Binder design against a HesB/YadR/YfhF-family protein from Micrococcales

Target sequence: MLTLTENARTTVQDLHAQAGLPESGGLRIAVSPSQPGGLDLALVAEPAPGDAVLEAGSTKVFLEETASQVLADQELDADPAQAQTSFTVSPKG

Starting binder, a 77-residue minibinder: SSAAMLDFFAALRRLYARAQRAESDEEIDEVERELDEVAREYKELVRDDPRARRMIENAVRIFKLLLRVLKERRRRQ

The two are predicted to dock like this:
């Protein structure tokens, strides 16, 4: 299962609050059909049917079925200091 | 350059379509070998652009994970 660093968890929590999402909302991650090897990230009010749901403190991360499998042994990180929010994916240590 | 990166992702889209149509593990292995060749070519084209090189490397790593998922799904069907 995908894991989040503390920075990623904090960043997703901040994005959730800034977007004013309902409690059922969170960050959704899917594989990109237009850029294979890329991921689509979106803030959503609720998971899509079949999404895997990860708890990230006061918010959630939703994984589209293929993304859930692709990211099973990966770690999501973020650098909140950048002017534009940036998420990265790397193997678990 | 942005033109090289657009071409790179166009090549990846074609490789992904082939992998989705694959009828054997060997066909997916062929896609992976071609992915490596394409990556080498485009990394050379952008050799003076460290950010573009990192983008290529990251995309290749995720693409390979995607290929492994496609292999597993084929085996289960």
């Amino acid at each position: 299962m995908l894991t989040l660093t503390e920075n990623a968890r904090t960043t997703v929590q901040d994005l959730h609050a800034q977007a004013g999402l309902p409690e059922s909302g969170g960050l959704r991650i899917a594989v990109s059909p237009s850029q294979p090897g890329g991921l689509d990230l979106a803030l959503v009010a609720e998971p899509a049917p079949g999404d895997a749901v990860l708890e990230a403190g006061s918010t959630k991360v939703f994984l589209e079925e293929t993304a859930s499998q692709v990211l099973a042994d990966q770690e999501l990180d973020a650098d909140p200091a950048q002017a534009q929010t940036s998420f990265t994916v790397s193997p678990k240590g | 350059s942005s033109a090289a990166m657009l071409d790179f992702f166009a090549a990846l889209r074609r490789l992904y379509a082939r992998a989705q149509r694959a009828e054997s593990d060997e066909e997916i292995d062929e896609v992976e070998r071609e992915l490596d060749e394409v990556a080498r070519e485009y990394k050379e084209l952008v050799r003076d652009d460290p950010r573009a090189r990192r983008m290529i490397e990251n995309a290749v790593r995720i693409f390979k994970l995607l290929l492994r998922v496609l292999k597993e799904r084929r085996r289960r069907q």

All structures and binding effects described here are inferred by computation, not observed in experiments.

The first trial is Asn58→Gln/Ala59→Arg, in the binder's third helix. Ala59 rests against Gly37 in a target loop, and Asn58 only grazes that glycine. In this variant, the predicted hold on the target is stronger, and both substitutions are carried forward. Arg59 lies along target Gly37 and Gly38, and Gln58 just reaches target Thr88 and Val89, although binder Arg13 loses its contacts with target Ser34. The longer side chains may cover more surface, but their contributions cannot be separated.

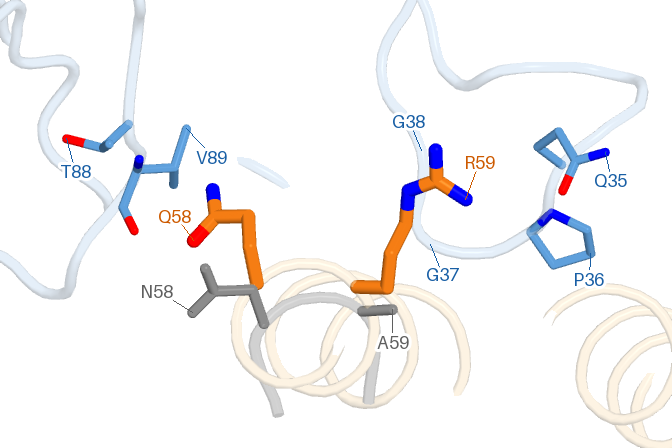
Asn58→Gln/Ala59→Arg near target Gly37, Gly38, Thr88 and Val89, with old side chains gray, new ones orange and target residues blue. Only one of the repeated predictions is pictured each time, with dashes for its possible hydrogen bonds; the text counts only contacts that most of the models share.

The next trial is Leu65→Met/Arg73→Met, in the same helix. Leu65 sits against target Val70 and Gln74, while Arg73 hydrogen-bonds to target Thr66 and Gln69. The pair appears to compromise predicted binding severely. Met65 retains only Val70, and Met73 makes no lasting contact. Methionine cannot replace arginine's hydrogen bonds, which probably explains part of the loss.

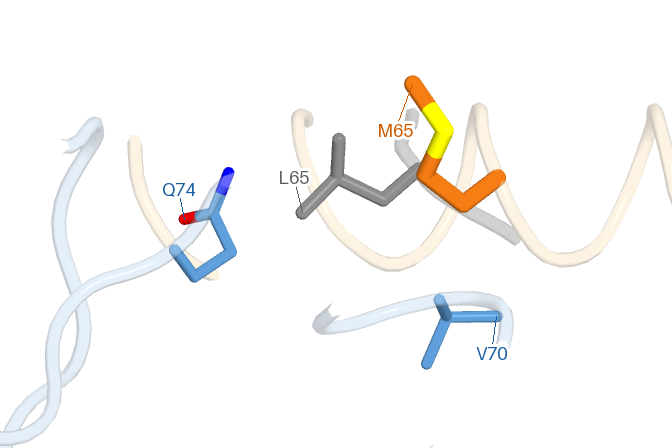
Leu65→Met beside target Val70 and Gln74.

Tyr16→Glu alters a residue in the first helix that leans on target Pro36. The variant's modelled grip is looser than before. Glu16 still touches the proline, while binder Phe9 leaves target Gln35. An aromatic ring is likely a better partner for proline's nonpolar ring than a charged carboxylate is.

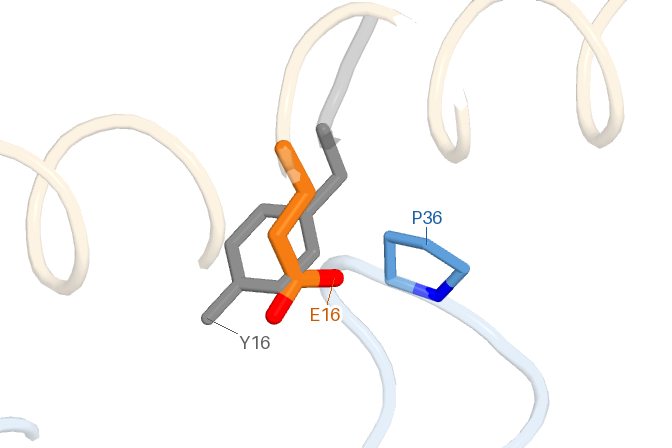
Tyr16→Glu beside target Pro36.

Ile62→Ala/Phe63→Tyr changes neighbors in the third helix. Ile62 contacts target Gly37 and Val89, and Phe63 contacts target Pro36. The predicted direction for binding is sharply downward, and no reliable arrangement of the complex emerges. Alanine may leave a gap where isoleucine fits, though tyrosine's added hydroxyl could also contribute.

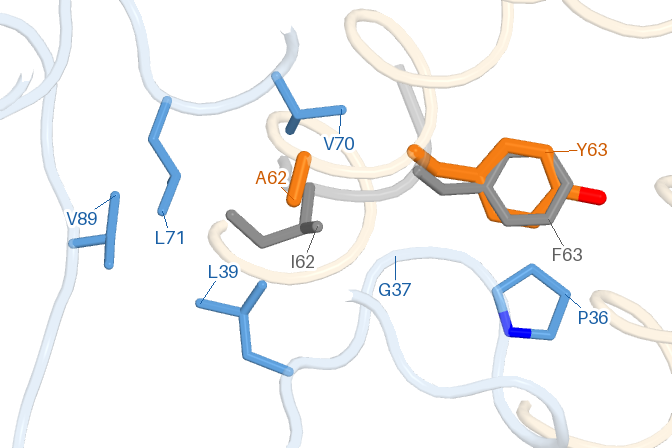
Ile62→Ala/Phe63→Tyr with target Pro36, Gly37, Leu39, Val70 and Val89.

Phe63→Val/Leu65→Phe replaces the ring on target Pro36 and the leucine on target Val70 and Gln74. The computed result is a large impairment. Val63 still meets Pro36, but Phe65 trades Gln74 for target Gln69. Binder Ile62 loses target Val89, and binder Leu66 loses Val70. Both new residues are hydrophobic, so the rearranged packing suggests that shape matters here too.

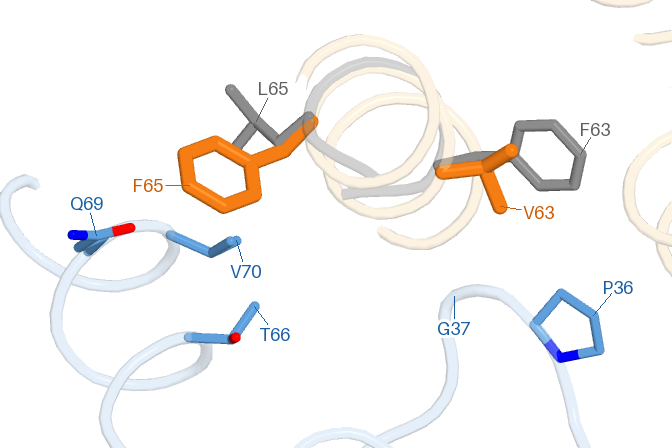
Phe63→Val/Leu65→Phe near target Pro36, Gln69 and Val70, with the old binder laid onto the new pose.

Ile62→Asp/Arg73→Met alters the contact with target Gly37 and Val89 together with the hydrogen bonds to target Thr66 and Gln69. Against the best design so far, the variant is predicted to bind far more weakly. Its placement on the target is too uncertain to assign contacts. Burying a charge against valine would be costly, and methionine again removes arginine's polar tip.

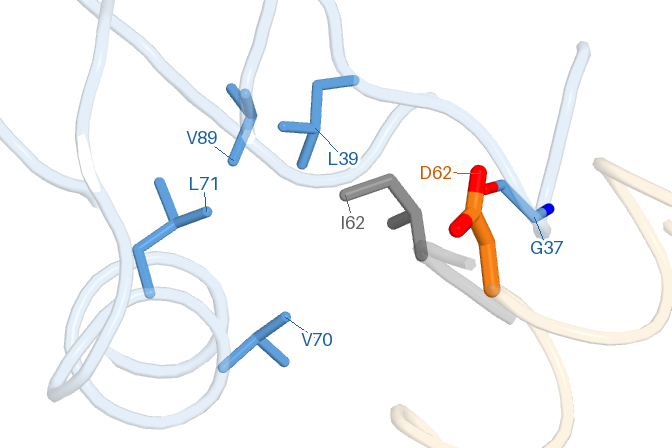
Ile62→Asp with target Gly37, Leu39, Val70, Leu71 and Val89.

Next comes Arg61→Gln/Leu66→Tyr. In the best design so far, Arg61 hydrogen-bonds to the backbone of target Val89 and lies against target Pro91, while Leu66 touches target Val31 and Val70. The predicted hold is essentially unchanged, so neither substitution is kept. Gln61 preserves the backbone bond and adds one to target Gln74, and Tyr66 rests on target Thr66 and Val70. Each seems to offer a comparable replacement for what it removes.

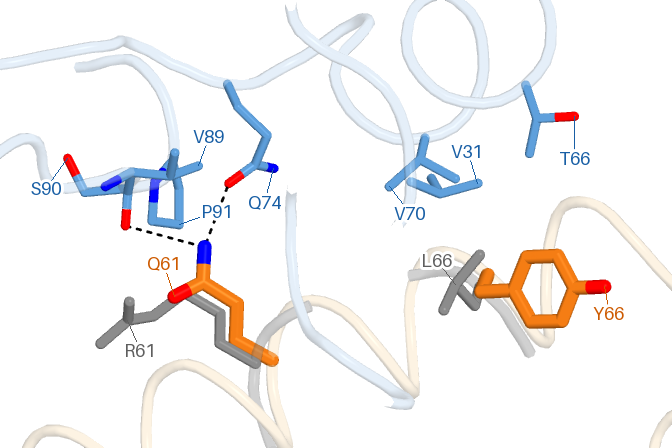
Arg61→Gln/Leu66→Tyr with target Val31, Thr66, Val70, Gln74, Val89 and Pro91.

Arg13→His/Arg59→Leu/Arg76→Ile replaces three binder arginines. Arg13 contacts target Pro36, Arg59 covers target Gly37 and Gly38, and Arg76 brushes target Gln69. Together the substitutions appear to weaken computed binding. His13 and Leu59 only skim the target loop, Ile76 has no stable partner, and binder Tyr16 and Ile62 slip off Pro36 and Gly37, respectively. A poorer fit around the loop is plausible, but no single substitution can be blamed.

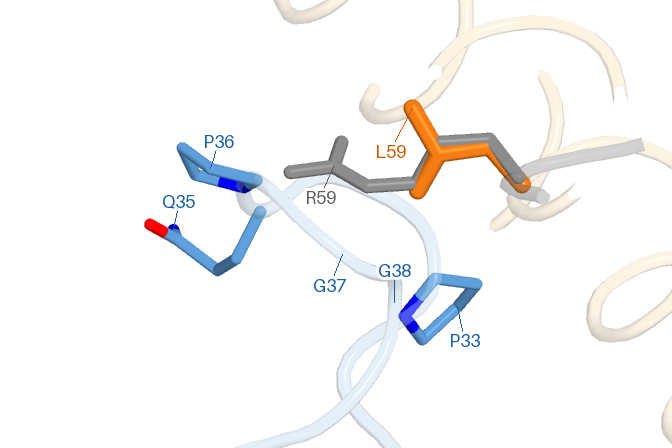
Arg59→Leu beside target Pro33, Gln35, Pro36, Gly37 and Gly38.

Phe9→Leu/Arg61→Met changes a first-helix contact with target Gln35 and the arginine at target Val89 and Pro91. The expected grip is no tighter or looser than before, and the pair is set aside. Leu9 still meets Gln35, while Met61 lies against Val89 without a hydrogen bond. Nonpolar contact may compensate for the missing bond.

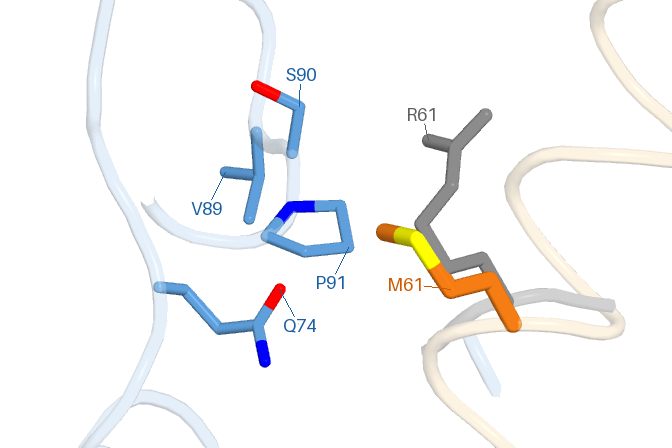
Arg61→Met with target Gln74, Val89, Ser90 and Pro91.

Arg59→Leu/Leu65→Gly/Leu66→Glu changes residues touching, in turn, target Gly37 and Gly38, Val70 and Gln74, and Val31 and Val70. Predicted binding moves steeply downward, and the binder finds no dependable position. Glycine removes a packing side chain and tends to destabilize helices, making it a reasonable suspect, though the other substitutions may contribute.

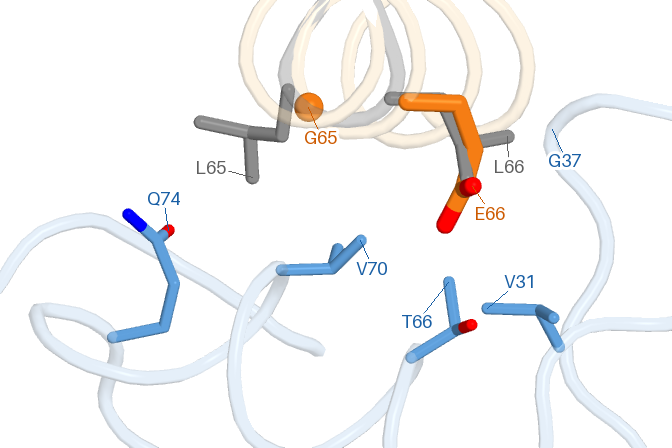
Leu65→Gly/Leu66→Glu near target Val31, Val70 and Gln74, with the variant laid onto the earlier design's pose.

Arg61→His changes only the residue that bonds to the target's Val89 backbone and touches its Pro91. The model indicates a probable improvement, and this becomes the best design so far. His61 hydrogen-bonds to target Gln74 and fits against Val89 and Pro91, while binder Gln58 settles onto target Thr88. The compact ring seems to combine the polar bonding of glutamine with the packing of methionine, neither of which brought a gain in its own variant.

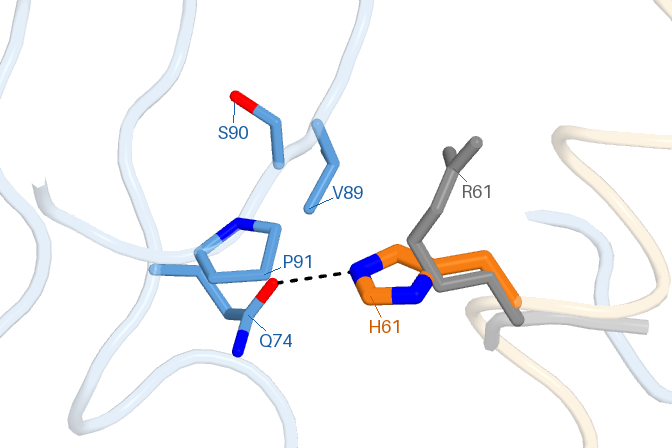
Arg61→His with target Gln74, Val89, Ser90 and Pro91.

Leu12→Phe/Lys43→Glu/Leu66→Glu spans all three binder helices. Leu12 grazes target Pro36, Lys43 has no regular target contact, and Leu66 now touches target Pro36 and Val70. The variant and the best design so far are predicted to bind about equally, so the set is not adopted. Phe12 and Glu43 add no new contact, while Glu66 keeps Val70 and hydrogen-bonds to the backbone of target Gly37. That bond may offset the cost of a charge, and its tolerance here suggests Glu66 alone does not explain the earlier loss.

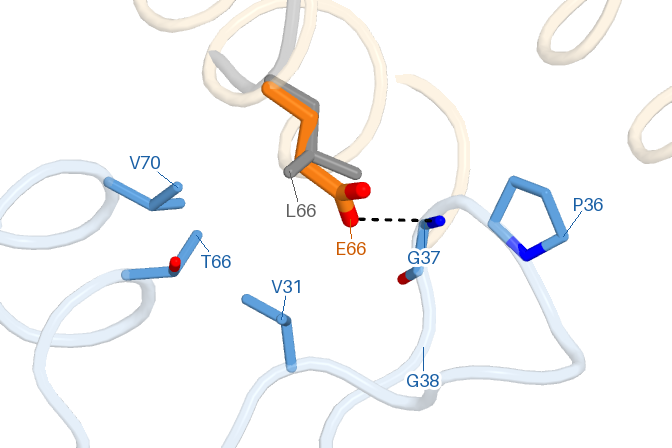
Leu66→Glu with target Val31, Pro36, Gly37 and Val70.

The next trial is Gln58→Ser/Phe63→His. Gln58 now lies against target Thr88 and bonds to the target's Val89 backbone, while Phe63 rests on target Pro36. In this variant, the modelled hold is weaker. Ser58 only brushes target Gly37, and His63 stays on Pro36. Serine is probably too short to reach the target strand, and histidine may be a less suitable, more polar cover for the proline.

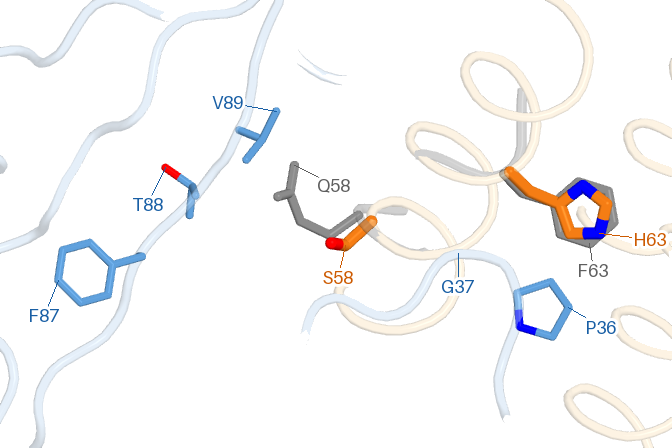
Gln58→Ser/Phe63→His with target Pro36, Gly37, Thr88 and Val89.

Arg21→Ala shortens a first-helix residue with no persistent target contact. It appears neutral for predicted binding and is not kept. Alanine makes no contact either, as fits a position outside the interface.

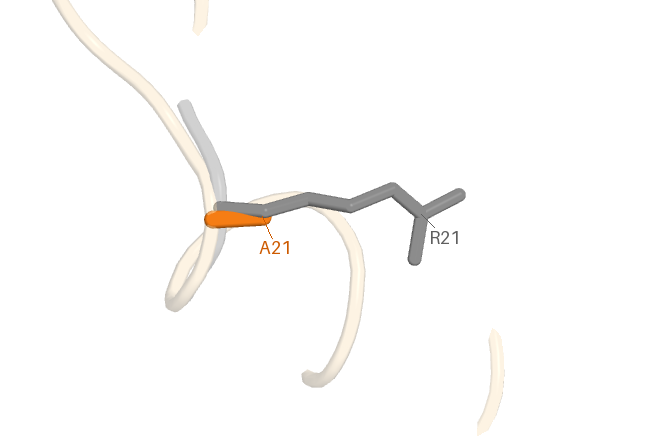
Arg21→Ala, with no target residue close enough to be drawn.

Leu12→Val/Arg73→Gln alters a glancing contact with target Pro36 and the hydrogen bonds to target Thr66 and Gln69. The computed grip is looser than before. Val12 rests on Pro36, but Gln73 only grazes Gln69. Although glutamine can form hydrogen bonds, it likely lacks the reach to make arginine's here.

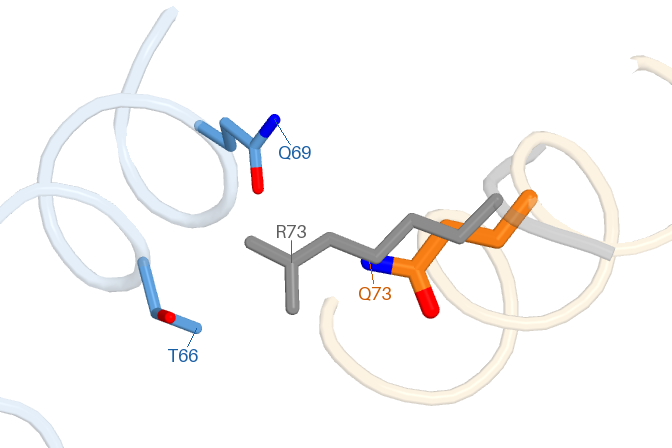
Arg73→Gln beside target Thr66 and Gln69.

Ser2→Val changes the start of the first helix, where serine has no sustained target contact. Predicted binding moves neither up nor down, and serine stays. Valine also makes no contact, presumably because the position is too distant.

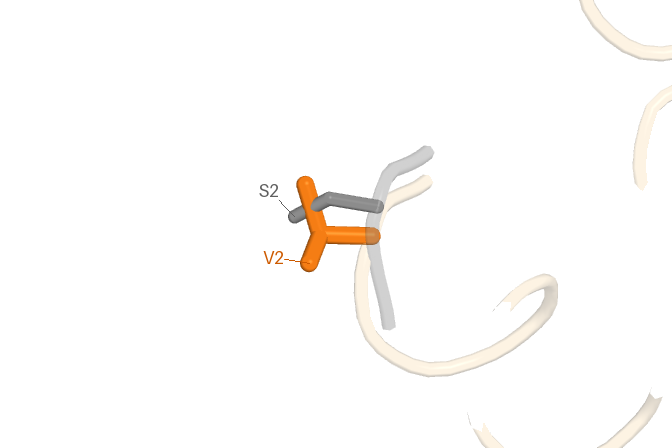
Ser2→Val, with no target residue close enough to be drawn.

Phe9→Leu, now on its own, replaces the ring against target Gln35. The prediction is a probable wash, so phenylalanine remains. Leu9 only skims Gln35, which suggests this contact contributes little.

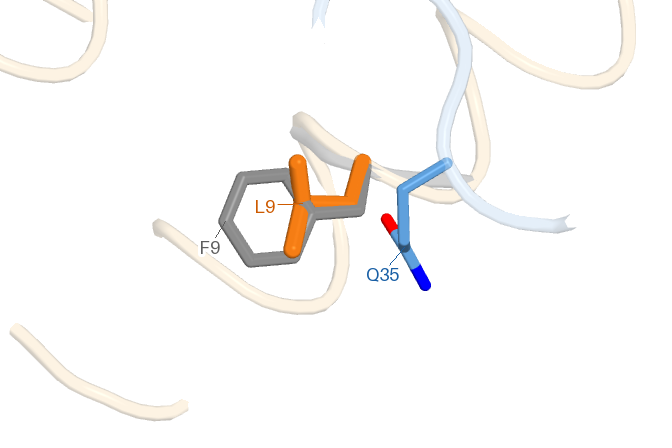
Phe9→Leu beside target Gln35.

Asp48→Glu/Val60→Ala/Phe63→Leu combines a binder loop position with two in the third helix. Of the old residues, only Phe63 consistently touches the target, at Pro36. Against the best design so far, the variant is predicted to bind more tightly, and all three substitutions are carried forward. Leu63 keeps the proline contact, while Glu48 and Ala60 stay clear of the target. Leucine may fit better, or alanine may favor the helix, but the contacts do not explain the gain.

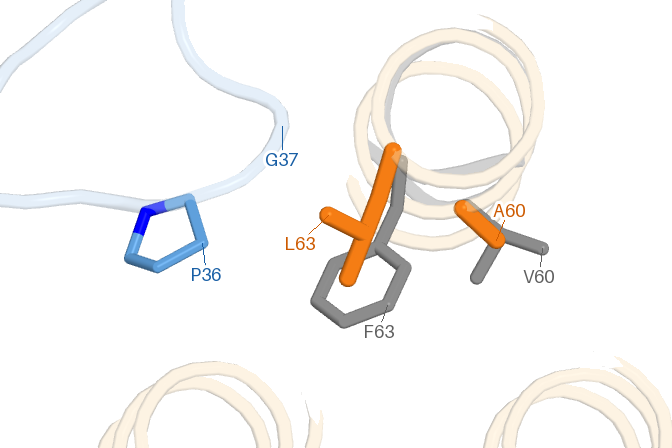
Val60→Ala/Phe63→Leu near target Pro36 and Gly37.

Arg59→Val/Arg73→Tyr replaces the arginine over target Gly37 and Gly38 and the one bonded to target Thr66 and Gln69. The predicted hold is much weaker, with no trustworthy bound structure. Short, branched valine and rigid tyrosine probably cannot reproduce the reach of these flexible side chains, though their effects are not separated.

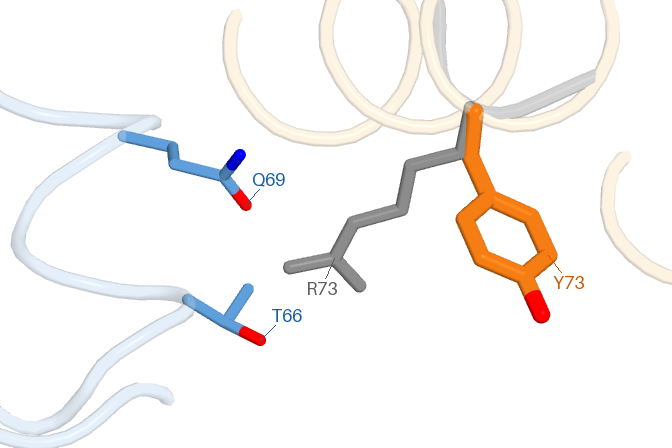
Arg73→Tyr near target Thr66 and Gln69, with the variant laid onto the earlier design's pose.

The best design overall carries Asp48→Glu/Asn58→Gln/Ala59→Arg/Val60→Ala/Arg61→His/Phe63→Leu. It is predicted to bind far better than the starting design, and its interface is modelled with confidence.

Final sequence: SSAAMLDFFAALRRLYARAQRAESDEEIDEVERELDEVAREYKELVREDPRARRMIEQRAHILKLLLRVLKERRRRQ

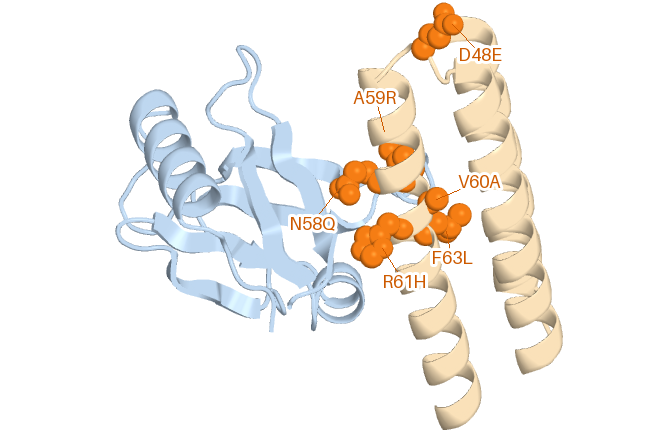
The whole final complex, with the target pale blue, the binder pale orange and side chains that differ from the start as orange spheres.

For this target, the predictions favor an interface carried mainly by the binder's third helix. At its center are aliphatic side chains: Ile62 against target Gly37, Leu39 and Val89, and Leu65 against target Val70 and Gln74. Binder Leu66 and Val69 also meet Val70. Target Pro36 is best served by binder Leu63 and the ring of Tyr16, with Arg13 alongside.

Around this center, the predictions favor polar residues with the right reach. Binder Gln58 bonds to the target's Val89 backbone, Arg59 covers target Gly37 and Gly38, His61 combines packing with a bond to target Gln74, and Arg73 bonds to target Thr66 and Gln69. Binder position 66 tolerates varied chemistry, and the substitutions tried at 2, 9 and 21 make little difference.

The predictions argue against glutamate at binder position 16, a small or charged residue at 62, serine at 58, and replacing Arg59, Leu65 or Arg73. Apart from position 16, these cautions come from combined substitutions, so each is less certain for the individual residue than for the variant as a whole.